Designing a minibinder for a bacterial YHS domain protein

How does a small protein grip a surface that water already serves well? This site on a bacterial YHS domain-containing protein combines an acidic loop, a basic helical stretch and a few nonpolar side chains. A binder must repay the cost of stripping water from charges of both signs.

The target sequence is: MKLFLIPLISFLYIAISNAENKECPIMVGDEIDEEEVVEFEGKKVYFCCTACVKIWDKNPKYIIKAMPKLLPQFSGMDEKLGLDKVELLDQRMCPVYNERLVTPDSPTVEVEGKTVYLYNKSALRRFNKSPEKYIEKAIKEGLLPQLAKKG

The starting design, a 91-residue minibinder with three helices, is: RKKRLKRLLKRLKKQYKYLQKIIKDDDDDDDKEEKKKLKKIQSDMKDAEIEVEKFLKENEGKDDDDEDVKKEDEQLRKRIRKPMEKYYKLI

Computed backbone of the complex, before any changes:
């Protein structure tokens, strides 16, 4: 009993106090690559690819605020990081690549007077070929709330 | 042990299936250059998959302390990452 409980408690304590993300915070559902790592505010952050590292480097605080459950190493650091000054987009994910985070630095297109964000140039190109298709699907899935709130 | 390489292989197979869907669903017949790039990446992914699976099968149950096995494991991780990185740049 005591030995079994001690390993479980120790494992949970390590995960909470020295937490590191297990999934890419930008390509949701993708496993991290241990070689794709940065340090931010004394914490290690892991990604699935170099492209995600580059996206992180442009605006790490935005990503921390947008994806807090995927970045447990920053839990409780909102005040230290000044996250109250970070304004989130209404949109979280790309309407073309639905599990990829968009940021204020992502490519955009105007749809019915609203700004729609795309993950990258490829997503923008694909969106522009068939905008009605991606808009209809994305609204149905709740990915473009700025368009669904139109009343 | 070879857990890192197996994780990369699993990710590669997921990317291969997604890329196959993108190529088949792409209605842009006038973008031949991009379609060529996507098909090249897919071919490179399949070649890497075959090479990695062969290595994993040939070394099943072997001790990870073998220097030749460690060297090949490291080379294959670099080998498999190349088409994965191209995929992430285009998709």
């Amino acid at each position: 009993m005591k030995l079994f409980l001690i390993p479980l408690i120790s494992f949970l304590y390590i995960a909470i106090s020295n937490a590191e993300n297990k999934e890419c915070p930008i390509m949701v559902g993708d496993e991290i690559d241990e070689e794709e790592v940065v340090e931010f505010e004394g914490k290690k952050v892991y990604f699935c690819c170099t492209a995600c590292v580059k996206i992180w480097d442009k605006n790490p605080k935005y990503i921390i605020k947008a994806m807090p459950k995927l970045l447990p190493q920053f839990s409780g650091m909102d005040e230290k990081l000044g996250l109250d000054k970070v304004e989130l987009l209404d949109q979280r994910m790309c309407p073309v690549y639905n599990e990829r985070l968009v940021t204020p630095d992502s490519p955009t297109v105007e749809v019915e007077g609203k700004t729609v964000y795309l993950y990258n140039k490829s997503a923008l190109r694909r969106f522009n070929k068939s905008p009605e298709k991606y808009i209809e699907k994305a609204i149905k899935e709740g990915l473009l709330p700025q368009l669904a709130k139109k009343g | 042990r070879k857990k890192r390489l197996k994780r990369l292989l699993k990710r590669l197979k997921k990317q291969y299936k997604y890329l196959q869907k993108i190529i088949k669903d792409d209605d842009d017949d006038d973008d031949k250059e991009e379609k060529k790039k996507l098909k090249k990446i897919q071919s490179d992914m399949k070649d890497a998959e075959i090479e990695v699976e062969k290595f994993l099968k040939e070394n099943e149950g072997k001790d990870d302390d073998d220097e030749d096995v460690k060297k090949e494991d490291e080379q294959l991780r670099k080998r498999i990452r190349k088409p994965m990185e191209k995929y992430y740049k285009l998709i």

Every structure here, and every gain, loss or tie, is computed rather than measured. Each trial makes substitutions in the working design, the best binder so far, and is compared with it.

What happens on changing arginine 11 to tyrosine, isoleucine 22 to methionine and arginine 81 to tryptophan? In the binder's first helix, Arg11 pairs with target Asp33 and contacts Glu31 and Cys48, while Ile22 grazes target Tyr97 and Arg126. In its third, Arg81 pairs with target Asp33 and Glu35. The variant is a far poorer predicted binder, with no reliable placement on the target. Lost ion pairs or bulky rings beside the acidic loop may be responsible.

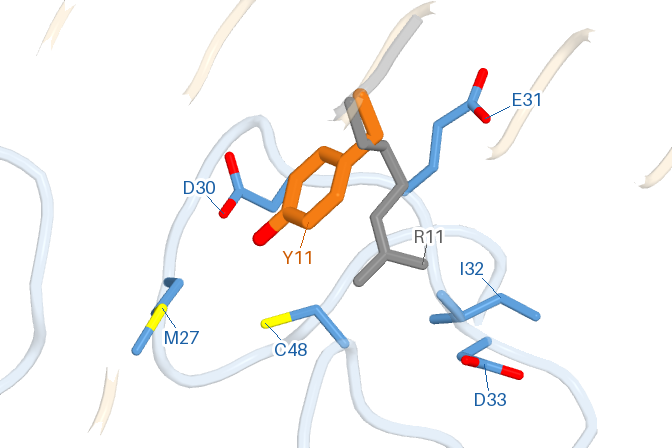
Arginine 11 to tyrosine, overlaid on the earlier pose near target Glu31, Asp33 and Cys48, with the old side chain gray, the new one orange and target residues blue. Throughout, dashed lines are the polar contacts of just the one model drawn; the text goes by what most predictions agree on, which may be fewer bonds.

Does lysine 21 to glutamate matter, at a first-helix position without a lasting target contact? Predicted binding is about the same, and the starting design stays. Glu21 finds no partner either, though salt bridges shift elsewhere.

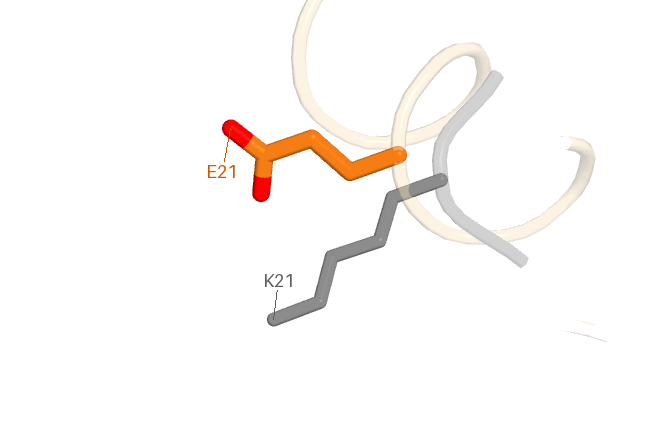
Lysine 21 to glutamate, with no target residue close enough to show.

What comes of combining lysine 10 to arginine, arginine 11 to asparagine and tyrosine 88 to phenylalanine? Binder Lys10 has no steady partner, Arg11 pairs with target Asp33, and third-helix Tyr88 rests on target Met27, Cys48 and Cys49 while hydrogen bonding to Asp30. The result is a far better predicted binder and becomes the working design. Arg10 pairs with target Glu31, Asn11 only brushes the loop, and Phe88 retains target Met27 and Cys49. Binder Leu8, Lys14 and Gln15 gain contacts with target Asp33, Glu99 and Asp30, respectively. A shorter residue 11 may let the helix settle, but no single substitution can take the credit.

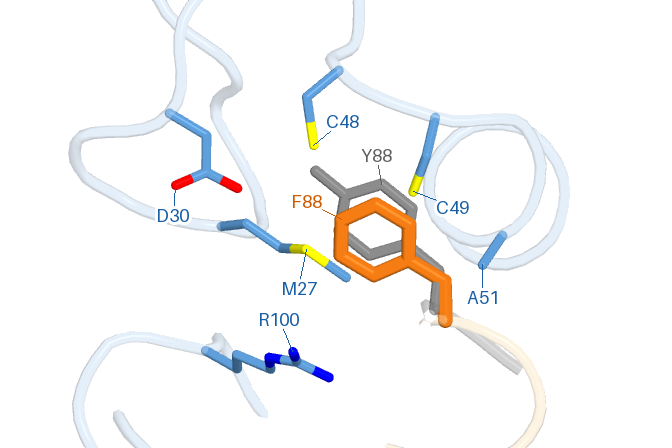
Tyrosine 88 to phenylalanine beside target Met27, Asp30, Cys48 and Cys49.

How does aspartate 30 to isoleucine fare, in a binder loop that grazes target Lys129? It gives a better predicted binder and is kept. Ile30 still only grazes that lysine, but binder Asp29 now meets target Arg126 and Ser130, and binder Asp26 pairs with target Lys133, as other salt bridges disappear. The benefit may come indirectly, from a rearranged loop.

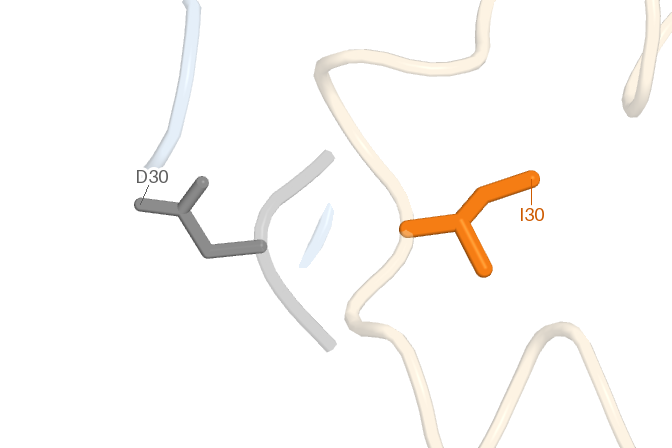
Aspartate 30 to isoleucine, with the old binder overlaid on the new pose and no target residue near enough to draw.

What about arginine 4 to glutamine, where the first helix lies against target Glu34? The variant is neither a better nor a poorer predicted binder, and is set aside. Gln4 makes the same contact, suggesting that the charge is dispensable.

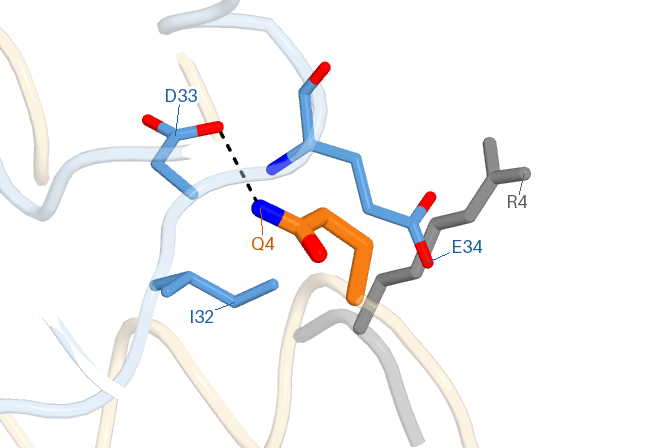
Arginine 4 to glutamine near target Ile32, Asp33 and Glu34.

One turn along, what does arginine 7 to histidine do? Arg7 lies against target Glu31 and Ile32 and forms salt bridges with Glu31 and Glu34. A poorer predicted binder results. His7 keeps only the packing on target Glu31. Shorter and mostly uncharged, histidine probably cannot replace the ion pairs, and new ones from binder Arg4 and Arg77 do not make up the loss.

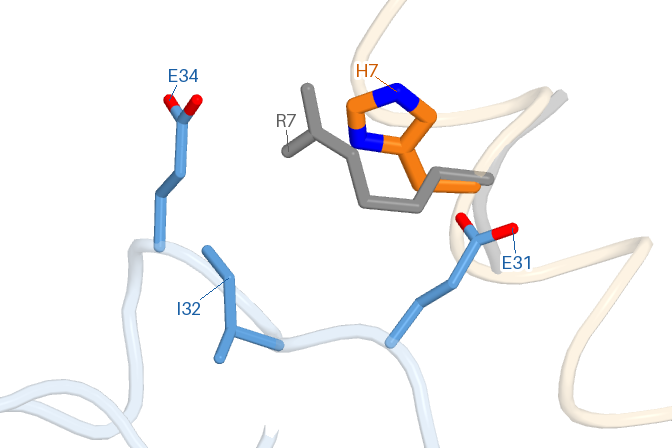
Arginine 7 to histidine near target Glu31, Ile32 and Glu34.

What follows from glutamine 15 to tyrosine, at a first-helix position that hydrogen bonds to target Asp30? This is a better predicted binder, and the substitution joins the working design. Tyr15 keeps the hydrogen bond and also packs against the aspartate, while binder Arg7 and Asn11 gain bonds to the target backbone at Ile32 and Glu31. The ring probably adds contact surface while its hydroxyl satisfies the carboxylate.

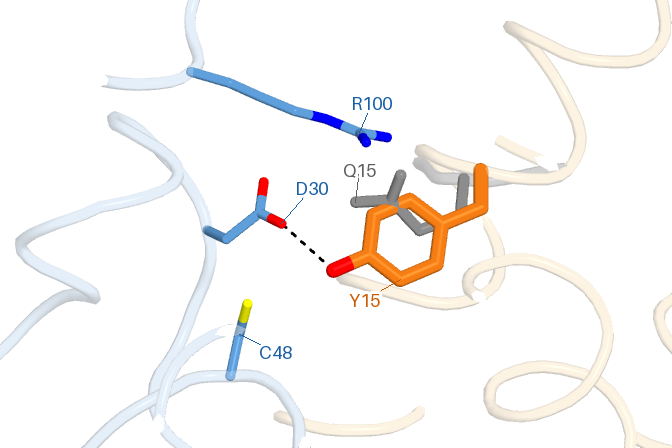
Glutamine 15 to tyrosine beside target Asp30, Cys48 and Arg100.

How does the third helix take methionine 84 to phenylalanine, where Met84 has no consistent target contact? The variant is a poorer predicted binder. Phe84 makes no steady contact either, and binder Leu8, Tyr18 and Arg77 lose interactions with the target. The rigid ring may disturb how the helices fit together.

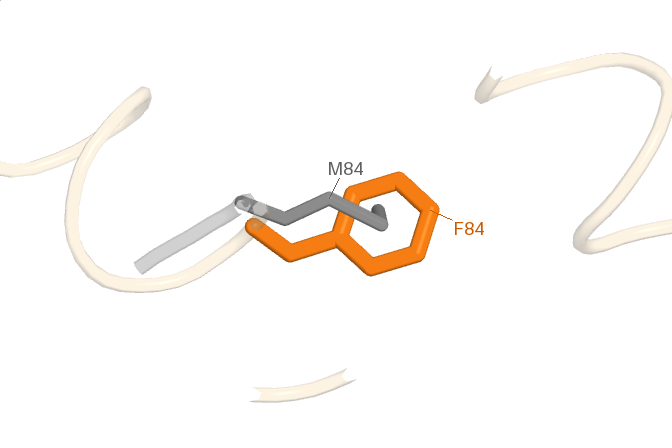
Methionine 84 to phenylalanine, with no target residue within drawing range.

What does isoleucine 91 to histidine bring to the binder's C terminus? Ile91 rests on target Tyr97, and backbone hydrogen bonds link it to Tyr97, Arg100 and Asn120. The change yields a poorer predicted binder. His91 loses the bond to target Asn120 and gains one to Arg126, which gives up its bond to binder Tyr18. The polar ring may be competing for that arginine.

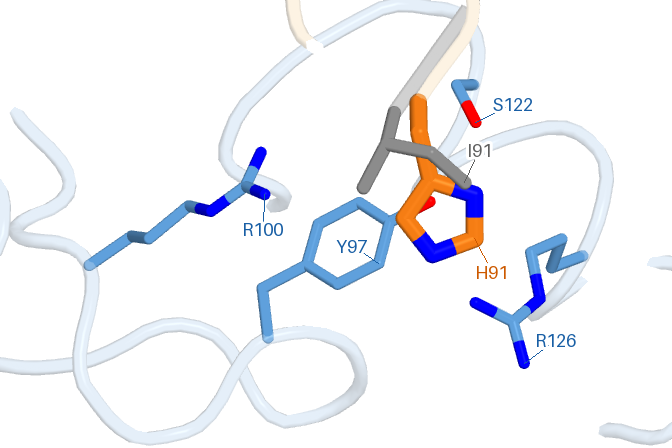
Isoleucine 91 to histidine among target Tyr97, Arg100, Ser122 and Arg126.

What if arginine 4 to glutamine comes with arginine 7 to lysine and glutamate 72 to arginine? Arg4 touches target Glu34, Arg7 meets target Glu31 and the Ile32 backbone, and third-helix Glu72 has no regular partner. This is a comparable predicted binder and is not kept. Lys7 loses the backbone bond, but Gln4 bonds to the backbone of target Ile32 and Glu34, perhaps compensating. Arg72 stays unengaged.

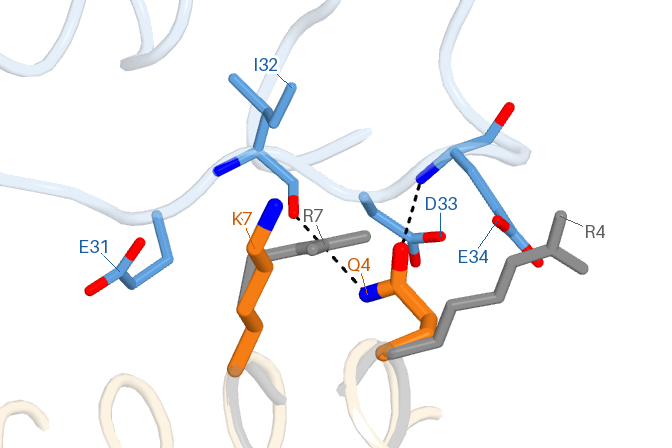
Arginine 4 to glutamine and arginine 7 to lysine along target Glu31 to Glu34.

Does anything follow from glutamate 67 to alanine, at a third-helix position off the interface? Predicted binding holds level, and the working design stands. Ala67 likewise lacks a target partner, which probably explains the tie.

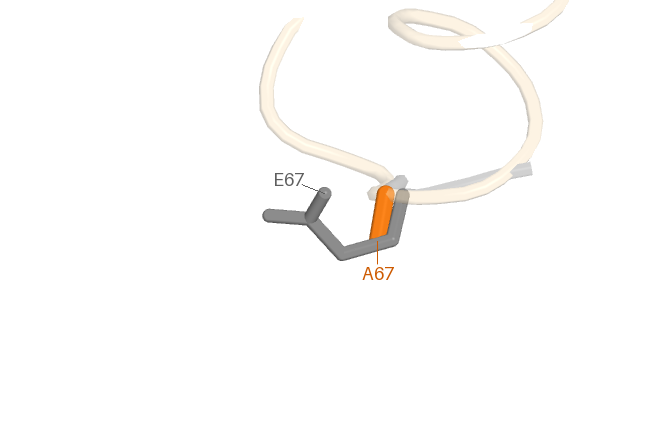
Glutamate 67 to alanine, with no target residue nearby.

How do arginine 4 to glutamine and arginine 7 to lysine fare alongside lysine 35 to isoleucine? The arginines meet the target's acidic loop, while second-helix Lys35 has no lasting contact. The variant is an equivalent predicted binder and is left behind. Gln4 and Lys7 repeat their trade of backbone bonds, and Ile35 adds no steady contact.

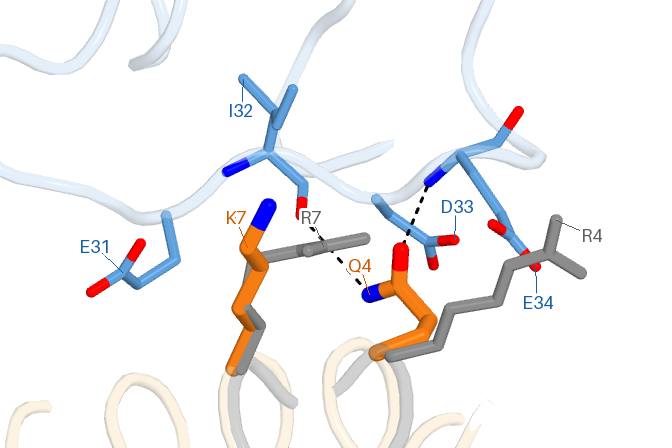
Arginine 4 to glutamine and arginine 7 to lysine beside target Glu31, Ile32, Asp33 and Glu34.

What results from aspartate 27 to proline, glutamate 34 to proline and arginine 81 to asparagine? The binder's loop residue Asp27 brushes target Lys133, its second-helix Glu34 pairs with target Arg125, and its Arg81 bridges target Asp33, Glu34 and Glu35. A far poorer predicted binder emerges, without a dependable bound arrangement. Lost ion pairs could be responsible, as could a proline interrupting the helix's backbone hydrogen bonds.

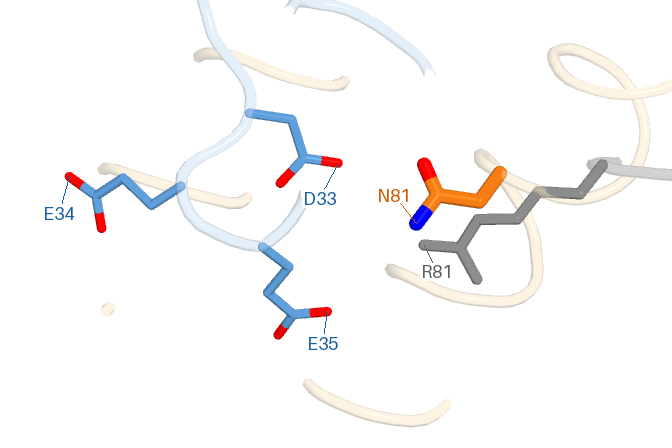
Arginine 81 to asparagine near target Asp33, Glu34 and Glu35.

What is the effect of tyrosine 15 to phenylalanine, where Tyr15 both lies against target Asp30 and hydrogen bonds to it? The variant is a far poorer predicted binder. Phe15 keeps the packing but cannot make the bond, and binder Arg7, Leu8 and Tyr18 lose contacts too. Only a hydroxyl is gone, so it probably helps hold the first helix in place.

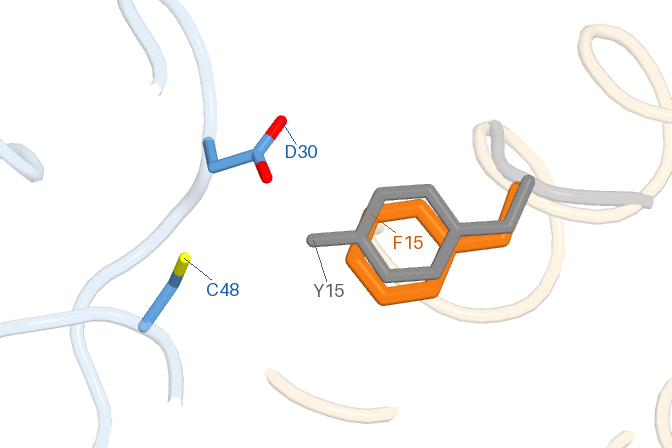
Tyrosine 15 to phenylalanine beside target Asp30 and Cys48.

And arginine 4 to histidine, lysine 14 to asparagine and arginine 81 to tyrosine? Arg4 touches target Glu34, first-helix Lys14 pairs with target Asp30, and Arg81 bridges target Asp33, Glu34 and Glu35. This is a far poorer predicted binder, and its position on the target is uncertain. Since position 4 tolerates losing its charge, the other two substitutions are the likelier causes.

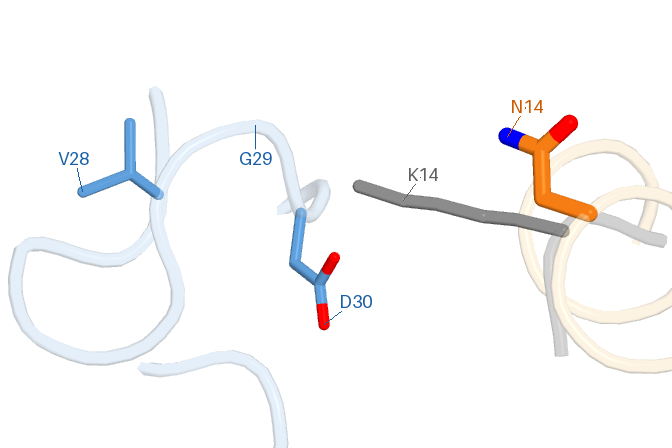
Lysine 14 to asparagine, overlaid on the earlier pose near target Val28, Gly29 and Asp30.

Where does arginine 10 to tryptophan lead, given that Arg10 rests on target Glu31 and pairs with its charge? It makes a similar predicted binder, and the arginine stays. Trp10 still lies against that glutamate, so its broad ring may offset the missing salt bridge.

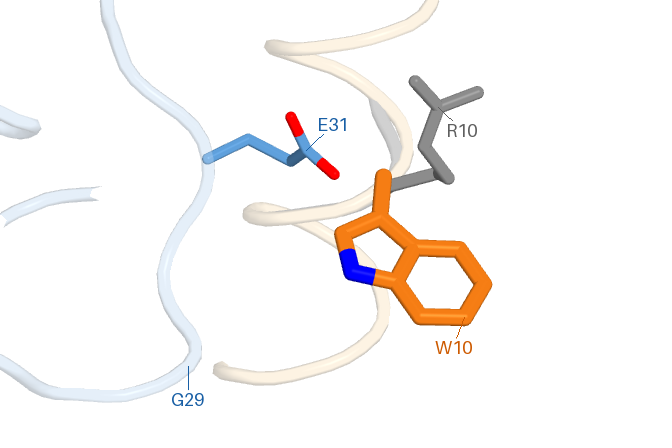
Arginine 10 to tryptophan near target Gly29 and Glu31.

How about arginine 4 to glutamate, where Arg4 touches target Glu34? Predicted binding is essentially unchanged, and the working design stands. Glu4 keeps the contact despite the like charges, perhaps because water screens them at this end of the helix.

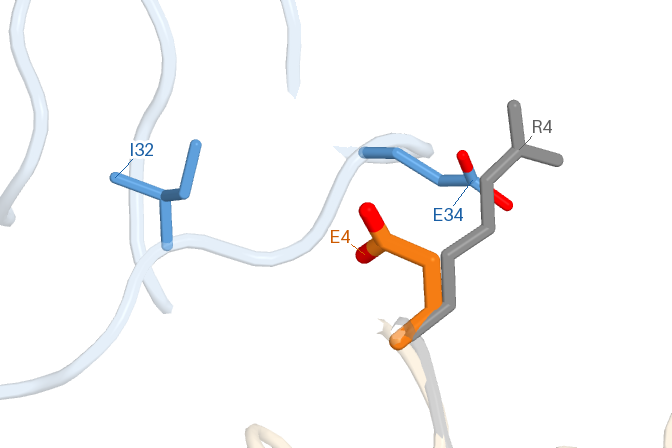
Arginine 4 to glutamate beside target Ile32 and Glu34.

What do lysine 14 to leucine, arginine 77 to glutamine and phenylalanine 88 to serine do together? Lys14 pairs with target Asp30, third-helix Arg77 pairs with target Glu34, and Phe88 covers target Met27 and Cys49. They produce a far poorer predicted binder. Leu14 only skims target Gly29 and Asp30, Gln77 has no steady partner, and Ser88 reaches target Cys49 alone. Lost ion pairs and lost nonpolar packing may both contribute.

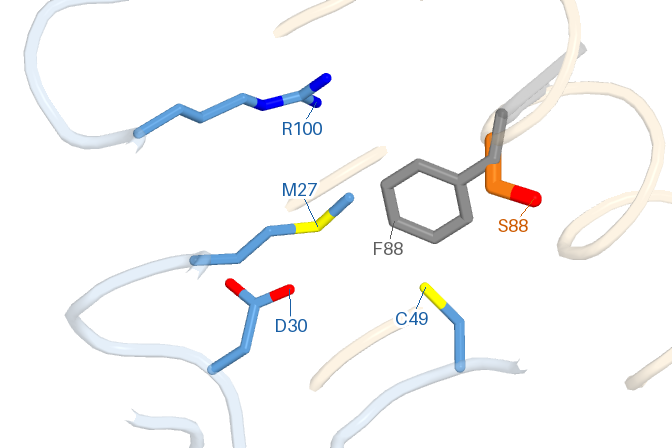
Phenylalanine 88 to serine near target Met27, Asp30, Cys49 and Arg100.

The best design carries lysine 10 to arginine, arginine 11 to asparagine, glutamine 15 to tyrosine, aspartate 30 to isoleucine and tyrosine 88 to phenylalanine. It is a far better predicted binder than the start, with a confidently modelled interface.

Its sequence is: RKKRLKRLLRNLKKYYKYLQKIIKDDDDDIDKEEKKKLKKIQSDMKDAEIEVEKFLKENEGKDDDDEDVKKEDEQLRKRIRKPMEKYFKLI

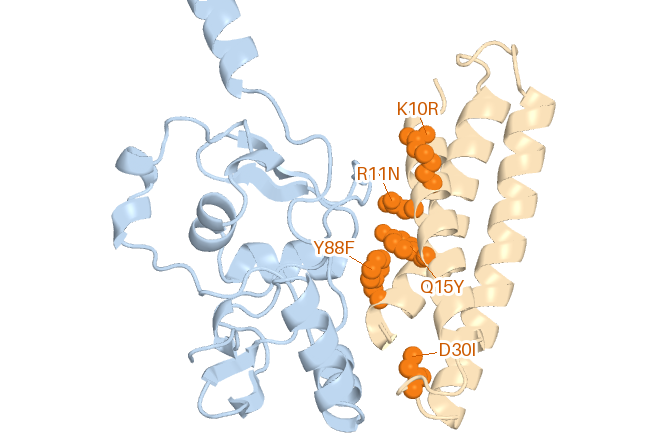
The final complex, with the target pale blue, the binder pale orange and side chains that differ from the start as orange spheres.

What does this target want from a binder? Along its acidic loop, the predictions favor a ring with a hydrogen bond donor at binder position 15 and a long, positive side chain at 7. They also favor keeping binder Lys14 and Arg81 positive and Phe88 against target Met27 and Cys49, though that evidence comes from combined substitutions. On the basic side, they favor isoleucine at binder positions 30 and 91, with nearby binder acids facing target Arg125 and Arg126. Binder positions 4 and 10 are tolerant. The predictions argue against histidine at 7 or 91, phenylalanine at 84 and, most clearly, removing the hydroxyl of Tyr15.